# An antibody Fv against a bacterial thioredoxin-like fold protein

The surface covered by this antibody Fv, on a bacterial thioredoxin-like fold domain-containing protein, consists mainly of a short helix bearing hydrophobic and charged side chains and the loops that lie beside it. Every statement about binding here derives from a computed assessment of a predicted structure, and nothing is measured.

Target sequence: MEIKVLGTGCPKCKALEKITREVVEESNLNATISKVEDIVEIMKFNVMTTPALVVDGKVVLKGRVPSNDELKEILTKKVFML

Starting design: VH: QVQLVQSGAEVKKPGSSVKVSCKASGGISSESIISWVRQAPGQGLEWMGWIFPLNRLTNYAQKFQGRVIITADESSNTAYMELNSLKSEDTAVYYCAKHKVYGGDDPDSPSGFAMDIWGQGTMVTVSS VL: DIVLTQTPLSLPVSLGDQASISCRSSQSLKGSYFGNNLHWYLQKPGQSPKLLIYKVSNRASGVPDRFSGSGSGTDFTLKISRVEAEDLGVYFCSQIDHAYRITFGAGTKLELK

Here is the predicted structure of the unmutated complex.
């Protein structure tokens, strides 16, 4: 599972990255987490609402930081919250 | 050495449309963010929208939503701005500008972009 | 919508004066998605605008060190330590909102007394 955190490095962007790492660790997911902070690279995902979360090339969440339980559901059940 | 060269001045009647071109010389990639900004005589700058030509992602100021169409032709390195339903208040100089992207330093100073290369401007006059 | 309010709208100076231009945002930029992405442009008479300062305090290429920017939150300032004739024109601040939209201040005209 490849997870990318898209964001400018703002406080909400850092919060999404942090909670994503926590959920992956708590759920024992086999995932690679990286961040994308270059505006041009973010725009290639066709997104104008950030921070955003991309799982295996698909945008699953944008414009907010979810709760731990919500993010766990997204990553374990692959429910997309666009 | 990048230059933005815009099409020539235009005189239009109310209710018509105008399409201004902006050609990048010196090799702007499709990964450039291009804005359109206008300035009415004696007035300030008014951002209209931008385009990311690679995937044609566009963003418009709320004031112009529904009247402005920004497009790009990657093969000719040209961006276009079309403004419909012209009024006398649309009389202005129209600029295109290319953004430079700046990386983040800390959470208070995140990554962003600013217009570092500007075209020469195109005067559009709307008169009856 | 974030409104940028510039003061003064006109700033008469003598050459060699220090000049100070204010830009105030209607909402704090602190903690926002684009944060301190507040930029300054100079438009000299008869010319296109040019980027002067990006991200509050960073001079664009070729901008003399007599220009400095500062500020945070709602209050931002551009200073010119010693005004030269080439500095005359209209100064605009700008910002990027959470929806990637750009707004400008109304401008401050720096002109000779």
């Amino acid at each position: 599972m490849e997870i990318k955190v898209l964001g400018t490095g703002c406080p909400k962007c850092k919060a999404l990255e942090k909670i994503t790492r926590e959920v992956v660790e708590e759920s024992n997911l086999n995932a690679t987490i990286s961040k994308v902070e270059d505006i041009v690279e973010i725009m290639k995902f066709n997104v104008m609402t950030t921070p955003a979360l991309v799982v295996d090339g698909k945008v699953v969440l944008k414009g907010r930081v979810p709760s731990n339980d919500e993010l766990k559901e997204i990553l374990t059940k692959k429910v997309f919250m666009l | 050495q990048v230059q933005l060269v815009q099409s020539g001045a235009e005189v239009k009647k109310p209710g018509s449309s105008v399409k201004v071109s902006c050609k990048a010389s010196g090799g702007i990639s499709s990964e450039s963010i291009i804005s359109w900004v206008r300035q009415a005589p004696g007035q300030g700058l008014e951002w209209m929208g931008w385009i990311f030509p690679l995937n044609r992602l566009t963003n418009y100021a709320q004031k112009f939503q529904g009247r402005v169409i920004i497009t790009a032709d990657e093969s000719s390195n040209t961006a276009y701005m079309e403004l419909n339903s012209l009024k006398s208040e649309d009389t202005a100089v129209y600029y295109c500008a290319k953004h430079k992207v700046y990386g983040g330093d800390d959470p208070d100073s995140p990554s962003g972009f600013a217009m570092d290369i500007w075209g020469q401007g195109t005067m559009v006059t709307v008169s009856s | 919508d974030i409104v940028l309010t510039q003061t003064p709208l006109s700033l008469p100076v003598s050459l060699g004066d220090q000049a100070s231009i204010s830009c105030r945002s209607s909402q704090s930029l602190k903690g926002s998605y684009f944060g301190n992405n507040l930029h300054w442009y100079l438009q000299k008479p008869g010319q296109s605008p040019k980027l002067l300062i990006y991200k509050v305090s960073n001079r664009a290429s070729g901008v003399p060190d007599r220009f400095s920017g500062s500020g945070s939150g709602t209050d931002f300032t551009l200073k010119i330590s010693r005004v030269e004739a080439e500095d005359l024109g209209v100064y605009f601040c700008s910002q990027i909102d959470h929806a990637y939209r750009i707004t400008f201040g109304a401008g401050t005209k720096l002109e000779l007394k």

Residues are numbered sequentially along each chain, without an antibody numbering scheme.

## The helix margins and neighbouring loops

With heavy-chain Leu57Pro introduced, the starting design is predicted to remain by far the better binder. The CDR-H2 leucine rests against target Met43, Asn46 and Met48, whereas the mutant cannot be placed reliably on the target. Proline may both remove this packing and distort the backbone.

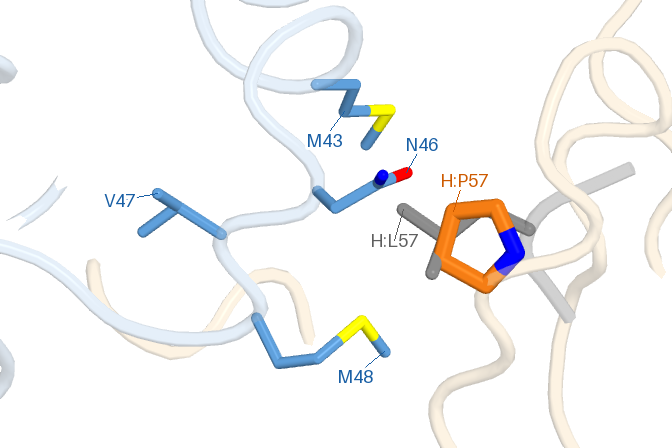
Heavy-chain Leu57Pro, with the old side chain gray, the new one orange, and target Met43, Asn46, Val47 and Met48 blue. Each close-up shows one of several predicted models, with close polar atoms joined by dashes; the text goes by what most predictions agree on, which may be fewer bonds.

The next mutant combines heavy-chain Glu31Arg with light-chain Tyr33Gln and Tyr100Phe: predicted binding improves, and it becomes the best design so far. Heavy-chain Glu31 pairs with target Lys44 but lies near the like-charged Glu41, while arginine forms salt bridges with target Asp38 and Glu41.

Light-chain Gln33 gives up much of the tyrosine's packing, including that on target Cys10 and Cys13, yet still hydrogen-bonds to target Thr8 and Thr50. Light-chain Phe100 loses the hydroxyl bond to target Thr50, keeps Met43 and Met48, and adds Ile39 and Thr49. Better charge matching is a plausible contributor, although no mutation is isolated.

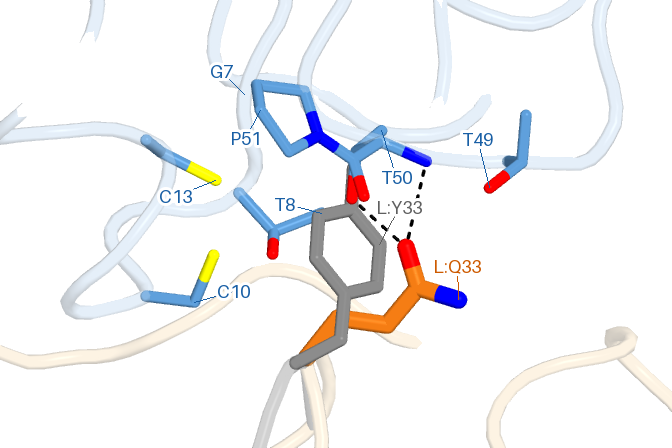
Light-chain Tyr33Gln beside target Thr8, Cys10, Cys13, Thr50 and Pro51.

After light-chain Phe34Val, modelled binding falls relative to the best design so far. The CDR-L1 ring lies against target Ile39, whereas valine only grazes Ile39 and Thr8, probably because it is too short to fill the space.

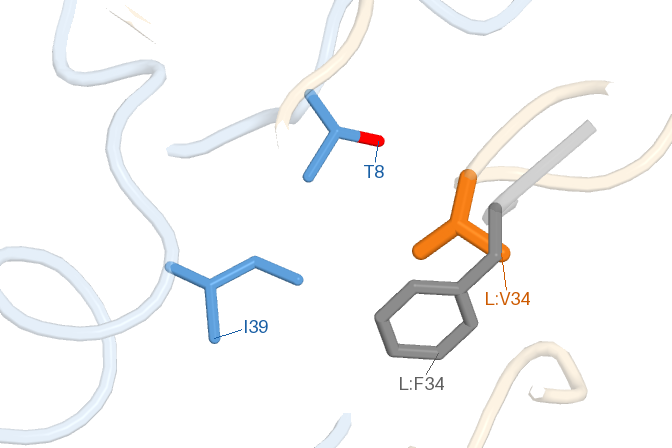
Light-chain Phe34Val beside target Thr8 and Ile39.

## The heavy chain along the helix and Met48

Heavy-chain Arg31Lys, Asn55Arg and Phe113Asp together are expected to lower affinity greatly. The original residues supply, respectively, the salt bridges to target Asp38 and Glu41, a hydrogen bond to the Met43 backbone, and packing on Ile39. No dependable pose emerges for the mutant. A carboxylate beside isoleucine could be costly, but its share of the loss is unknown.

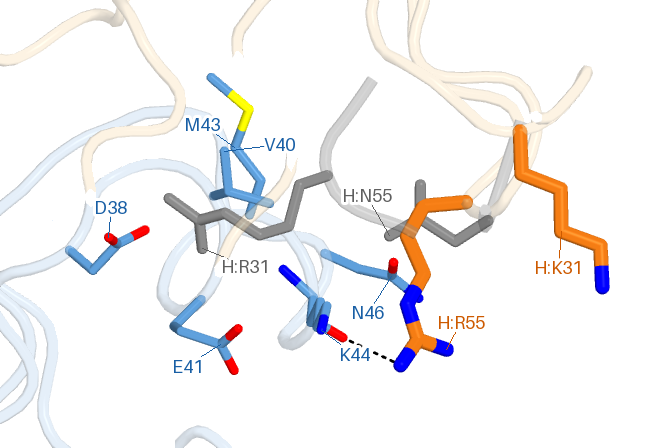
Heavy-chain Asn55Arg and Arg31Lys with target Asp38, Glu41, Met43 and Lys44.

If heavy-chain Leu54Tyr, Asn55Phe and Thr58Phe are made, the best design so far stays far ahead in predicted binding. Before mutation, the leucine contacts target Lys44, the asparagine bonds to the Met43 backbone, and the threonine just reaches Met48. The mutant's placement is uncertain, perhaps because CDR-H2 cannot accommodate so much aromatic bulk.

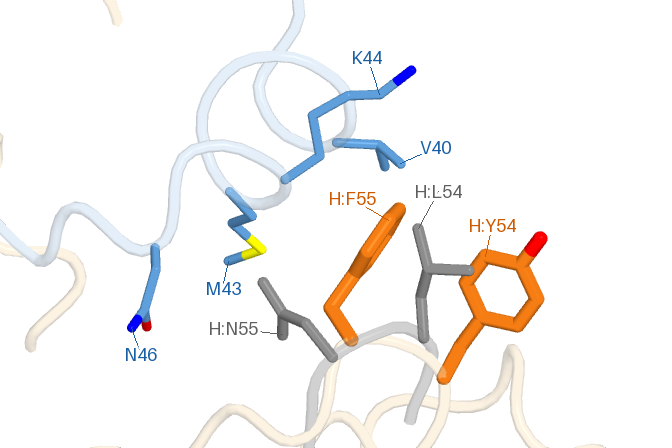
Heavy-chain Asn55Phe and Leu54Tyr with target Val40, Met43, Lys44 and Asn46.

Another mutant carries heavy-chain Arg31Glu, Leu54Val and Gly104Arg: computed binding deteriorates. The restored glutamate forfeits the salt bridges and again sits near target Glu41, and valine scarcely reaches target Lys44. The new arginine, replacing a glycine without steady contacts, pairs with target Glu37 but approaches the like-charged Lys14 and Lys35. Any of these changes may contribute.

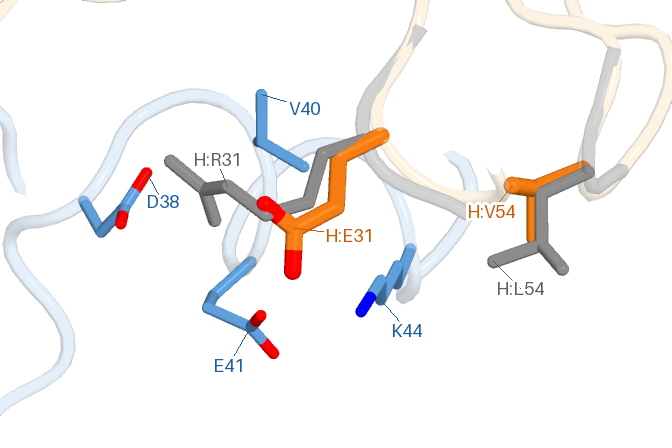
Heavy-chain Arg31Glu and Leu54Val with target Asp38, Val40, Glu41 and Lys44.

Modelled binding drops steeply after heavy-chain Asn59Tyr. Both side chains lie against target Met48. Heavy-chain Leu57 loses its contact with target Met43, but other contacts appear, including that of heavy-chain Val101 with target Ile39. These shifts do not explain so large a loss.

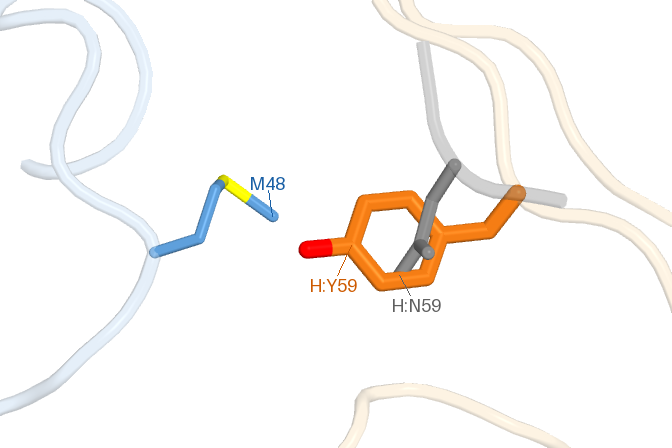
Heavy-chain Asn59Tyr beside target Met48.

Heavy-chain Phe52Trp is expected to reduce affinity sharply. Tryptophan covers the same target residues, Val40, Met43 and Lys44, but its heavy-chain neighbours suffer: Leu54 leaves target Lys44, Asn55 loses its bond to target Met43, and Leu57 leaves target Met48. The larger ring seems to displace the rest of CDR-H2, outweighing contacts gained by CDR-H3.

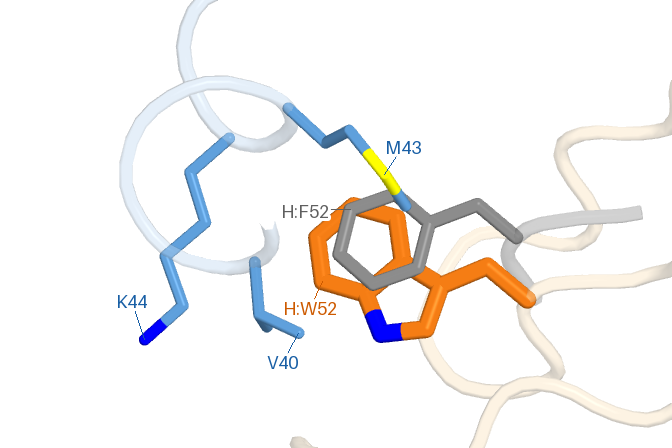
Heavy-chain Phe52Trp with target Val40, Met43 and Lys44.

If heavy-chain Ile33Tyr is introduced, the best design so far remains much the stronger predicted binder. The CDR-H1 isoleucine sits against target Val40 and Met43, and the mutant yields no convincing complex. The space may be too tight for a phenol ring.

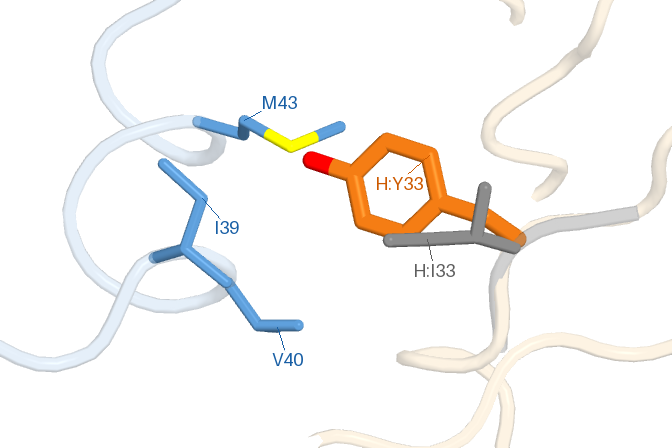
Heavy-chain Ile33Tyr, laid onto the earlier design's pose, with target Ile39, Val40 and Met43.

## The CDR-H3 and CDR-H2 contacts

Heavy-chain Asn55Ala, Val101Ser and Phe113Val come together next: predicted binding deteriorates severely. The original residues provide the bond to the target Met43 backbone and hydrophobic contacts with Val40 and Ile39. The smaller replacements presumably weaken all of these, but without a trustworthy pose this remains an inference.

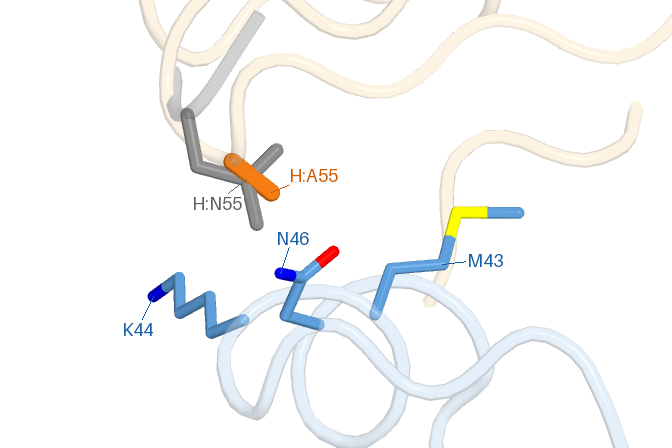
Heavy-chain Asn55Ala with target Met43, Lys44 and Asn46.

After heavy-chain Gly112Tyr, computed binding moves far downward. Glycine only brushes target Ile39, and tyrosine finds no stable contact. Nearby, heavy-chain Pro110 loses its packing on target Thr8, and heavy-chain Ser111 its bond to the target Ile39 backbone. Glycine may permit the loop shape that positions these neighbours.

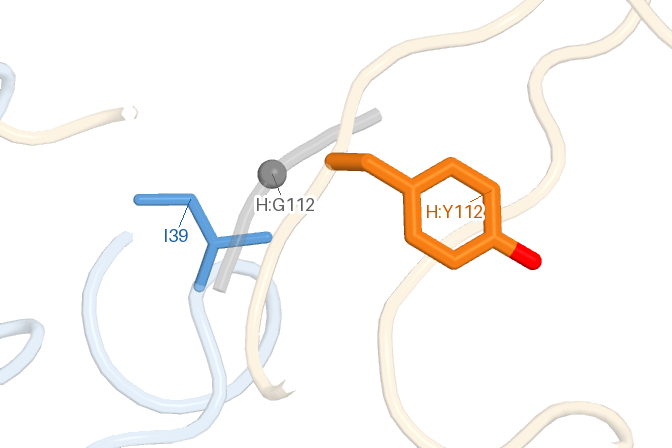
Heavy-chain Gly112Tyr beside target Ile39.

Heavy-chain Asn55Arg alone is expected to lower affinity substantially. The hydrogen bond moves from the backbone of target Met43 to that of Lys44, against which arginine also packs, while heavy-chain Leu57 loses target Met43. A short polar side chain appears to seat the loop better than a long one.

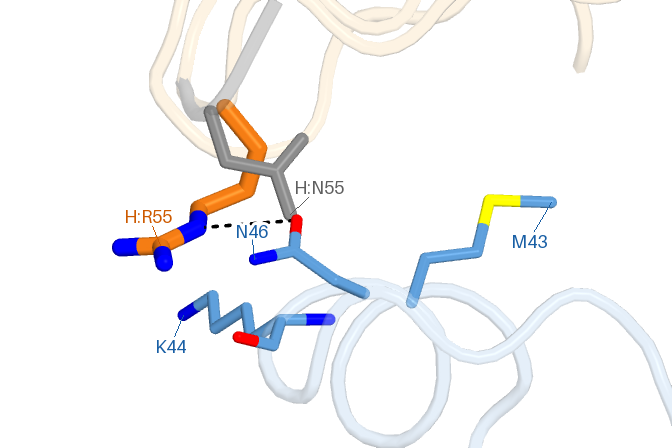
Heavy-chain Asn55Arg with target Met43, Lys44 and Asn46.

With heavy-chain Gly104Ser, the best design so far is predicted to be outperformed, and this mutant takes its place. Glycine has no persistent contact, and serine only skims target Thr8, Gly9 and Glu37. Heavy-chain Ser111, however, exchanges its bond to the target Ile39 backbone for bonds to the Thr8 and Glu37 backbones. Heavy-chain Val101 shifts from target Val40 to Ile39, which light-chain Phe100 releases. The benefit may be indirect, although similar contacts also arise in poorer mutants and cannot fully explain it.

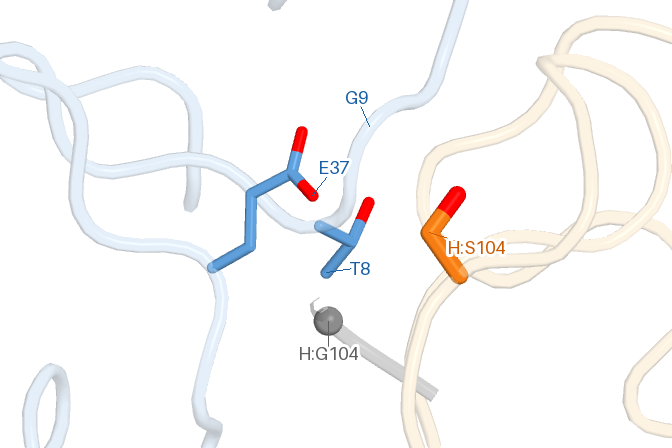
Heavy-chain Gly104Ser, with the old binder laid onto the new pose, beside target Thr8, Gly9 and Glu37.

On this background come heavy-chain Asn59Thr, Asp106Glu and Gly112Asn: modelled binding worsens greatly. Threonine retains target Met48, but the other positions lose their faint contacts with Gly9 and Ile39. Heavy-chain Pro107 leaves target Pro11, and heavy-chain Pro110 leaves target Thr8 and Gly9. This resembles the earlier replacement of heavy-chain Gly112, without establishing it as the cause.

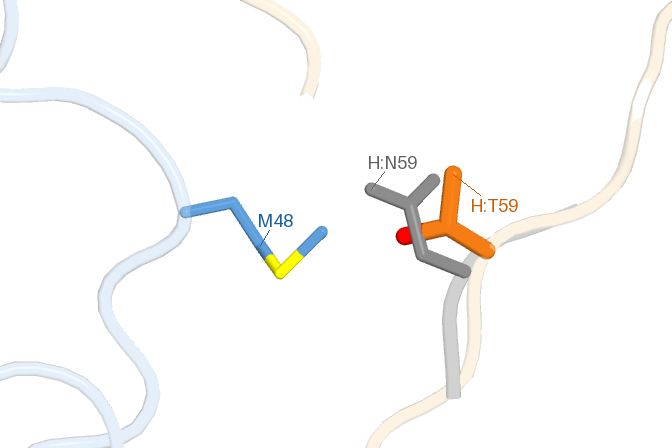
Heavy-chain Asn59Thr beside target Met48.

After heavy-chain Asn55Tyr and Asn59Leu with light-chain Phe100Trp, predicted binding declines steeply. Tyrosine trades hydrogen bonds to target Met43 and Asn46 for packing along the helix, and leucine loses Met48. Tryptophan reaches target Ile39 and Ile42 and bonds to the Met48 backbone, but leaves Thr49 and Thr50. Other CDR-H2 contacts with target Lys44 and Met48 also disappear, suggesting a poorer overall fit.

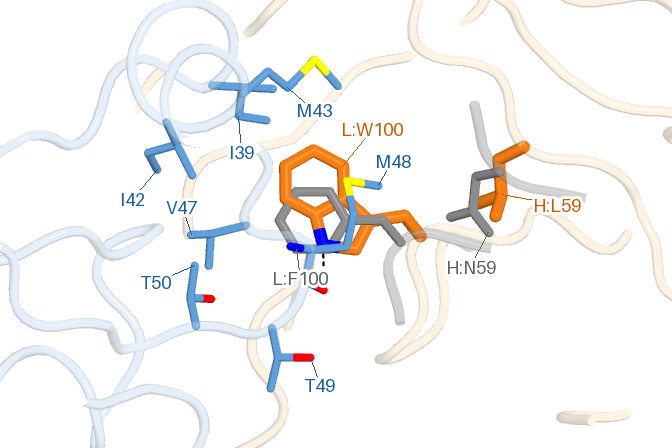
Light-chain Phe100Trp and heavy-chain Asn59Leu with target Ile39, Ile42, Met43, Met48 and Thr50.

Heavy-chain Asn55Leu is expected to weaken affinity greatly. Leucine leans on target Lys44 but cannot reproduce the bonds to Asn46 and the Met43 backbone. Heavy-chain Leu57 and Phe113 also lose target Met43, and light-chain Phe34 loses target Thr8. Because leucine resembles asparagine in size, the polar amide is probably what matters.

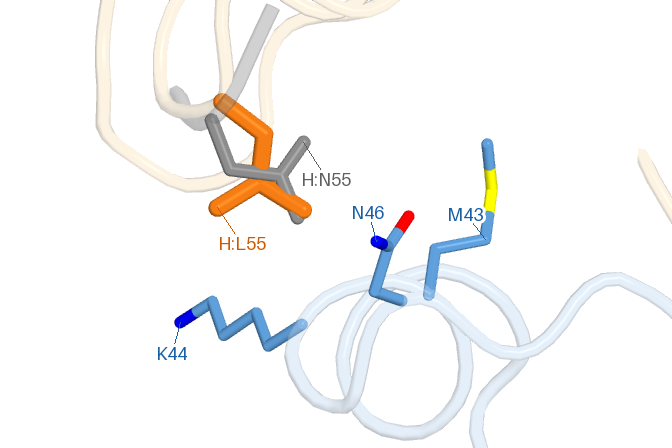
Heavy-chain Asn55Leu with target Met43, Lys44 and Asn46.

## The interface as a whole

The best design overall carries heavy-chain Glu31Arg and Gly104Ser with light-chain Tyr33Gln and Tyr100Phe. It is predicted to bind far better than the starting design, through a confidently modelled interface.

Final design: VH: QVQLVQSGAEVKKPGSSVKVSCKASGGISSRSIISWVRQAPGQGLEWMGWIFPLNRLTNYAQKFQGRVIITADESSNTAYMELNSLKSEDTAVYYCAKHKVYGSDDPDSPSGFAMDIWGQGTMVTVSS VL: DIVLTQTPLSLPVSLGDQASISCRSSQSLKGSQFGNNLHWYLQKPGQSPKLLIYKVSNRASGVPDRFSGSGSGTDFTLKISRVEAEDLGVYFCSQIDHAFRITFGAGTKLELK

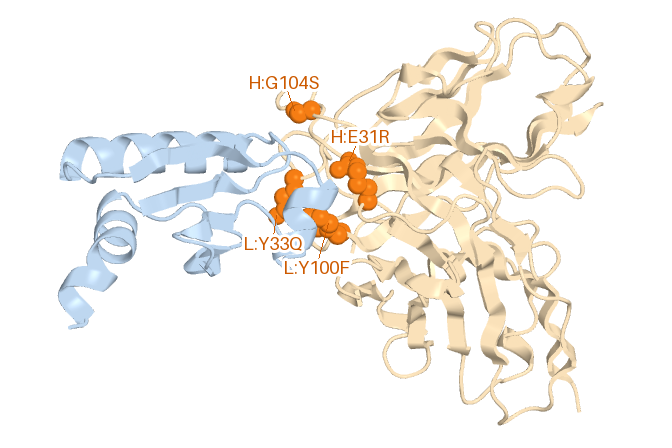
The final complex, with the target pale blue, the binder pale orange, and side chains that differ from the start as orange spheres.

The predictions favor closely fitted hydrophobic cover for target Ile39, Val40, Met43 and Met48, supplied by heavy-chain Ile33, Trp50, Phe52, Leu57, Val101 and Phe113 and light-chain Phe34 and Phe100. Around this patch, they favor heavy-chain Asn55 for hydrogen bonding to target Met43 and Asn46, and a compact heavy-chain Asn59 beside target Met48. Heavy-chain Arg31 facing target Asp38 and Glu41, and light-chain Gln33 by target Thr8 and Thr50, are supported as part of a combination with light-chain Phe100.

In CDR-H3, the preferred arrangement has a small serine at position 104 and glycine at 112, with Pro107, Pro110 and Ser111 lying along the target stretch from Thr8 to Pro11. The changes to avoid, by these predictions, are larger aromatics at heavy-chain positions 33, 52, 59 and 112, proline at heavy-chain 57, loss of the amide at heavy-chain 55, and a shortened side chain at light-chain 34.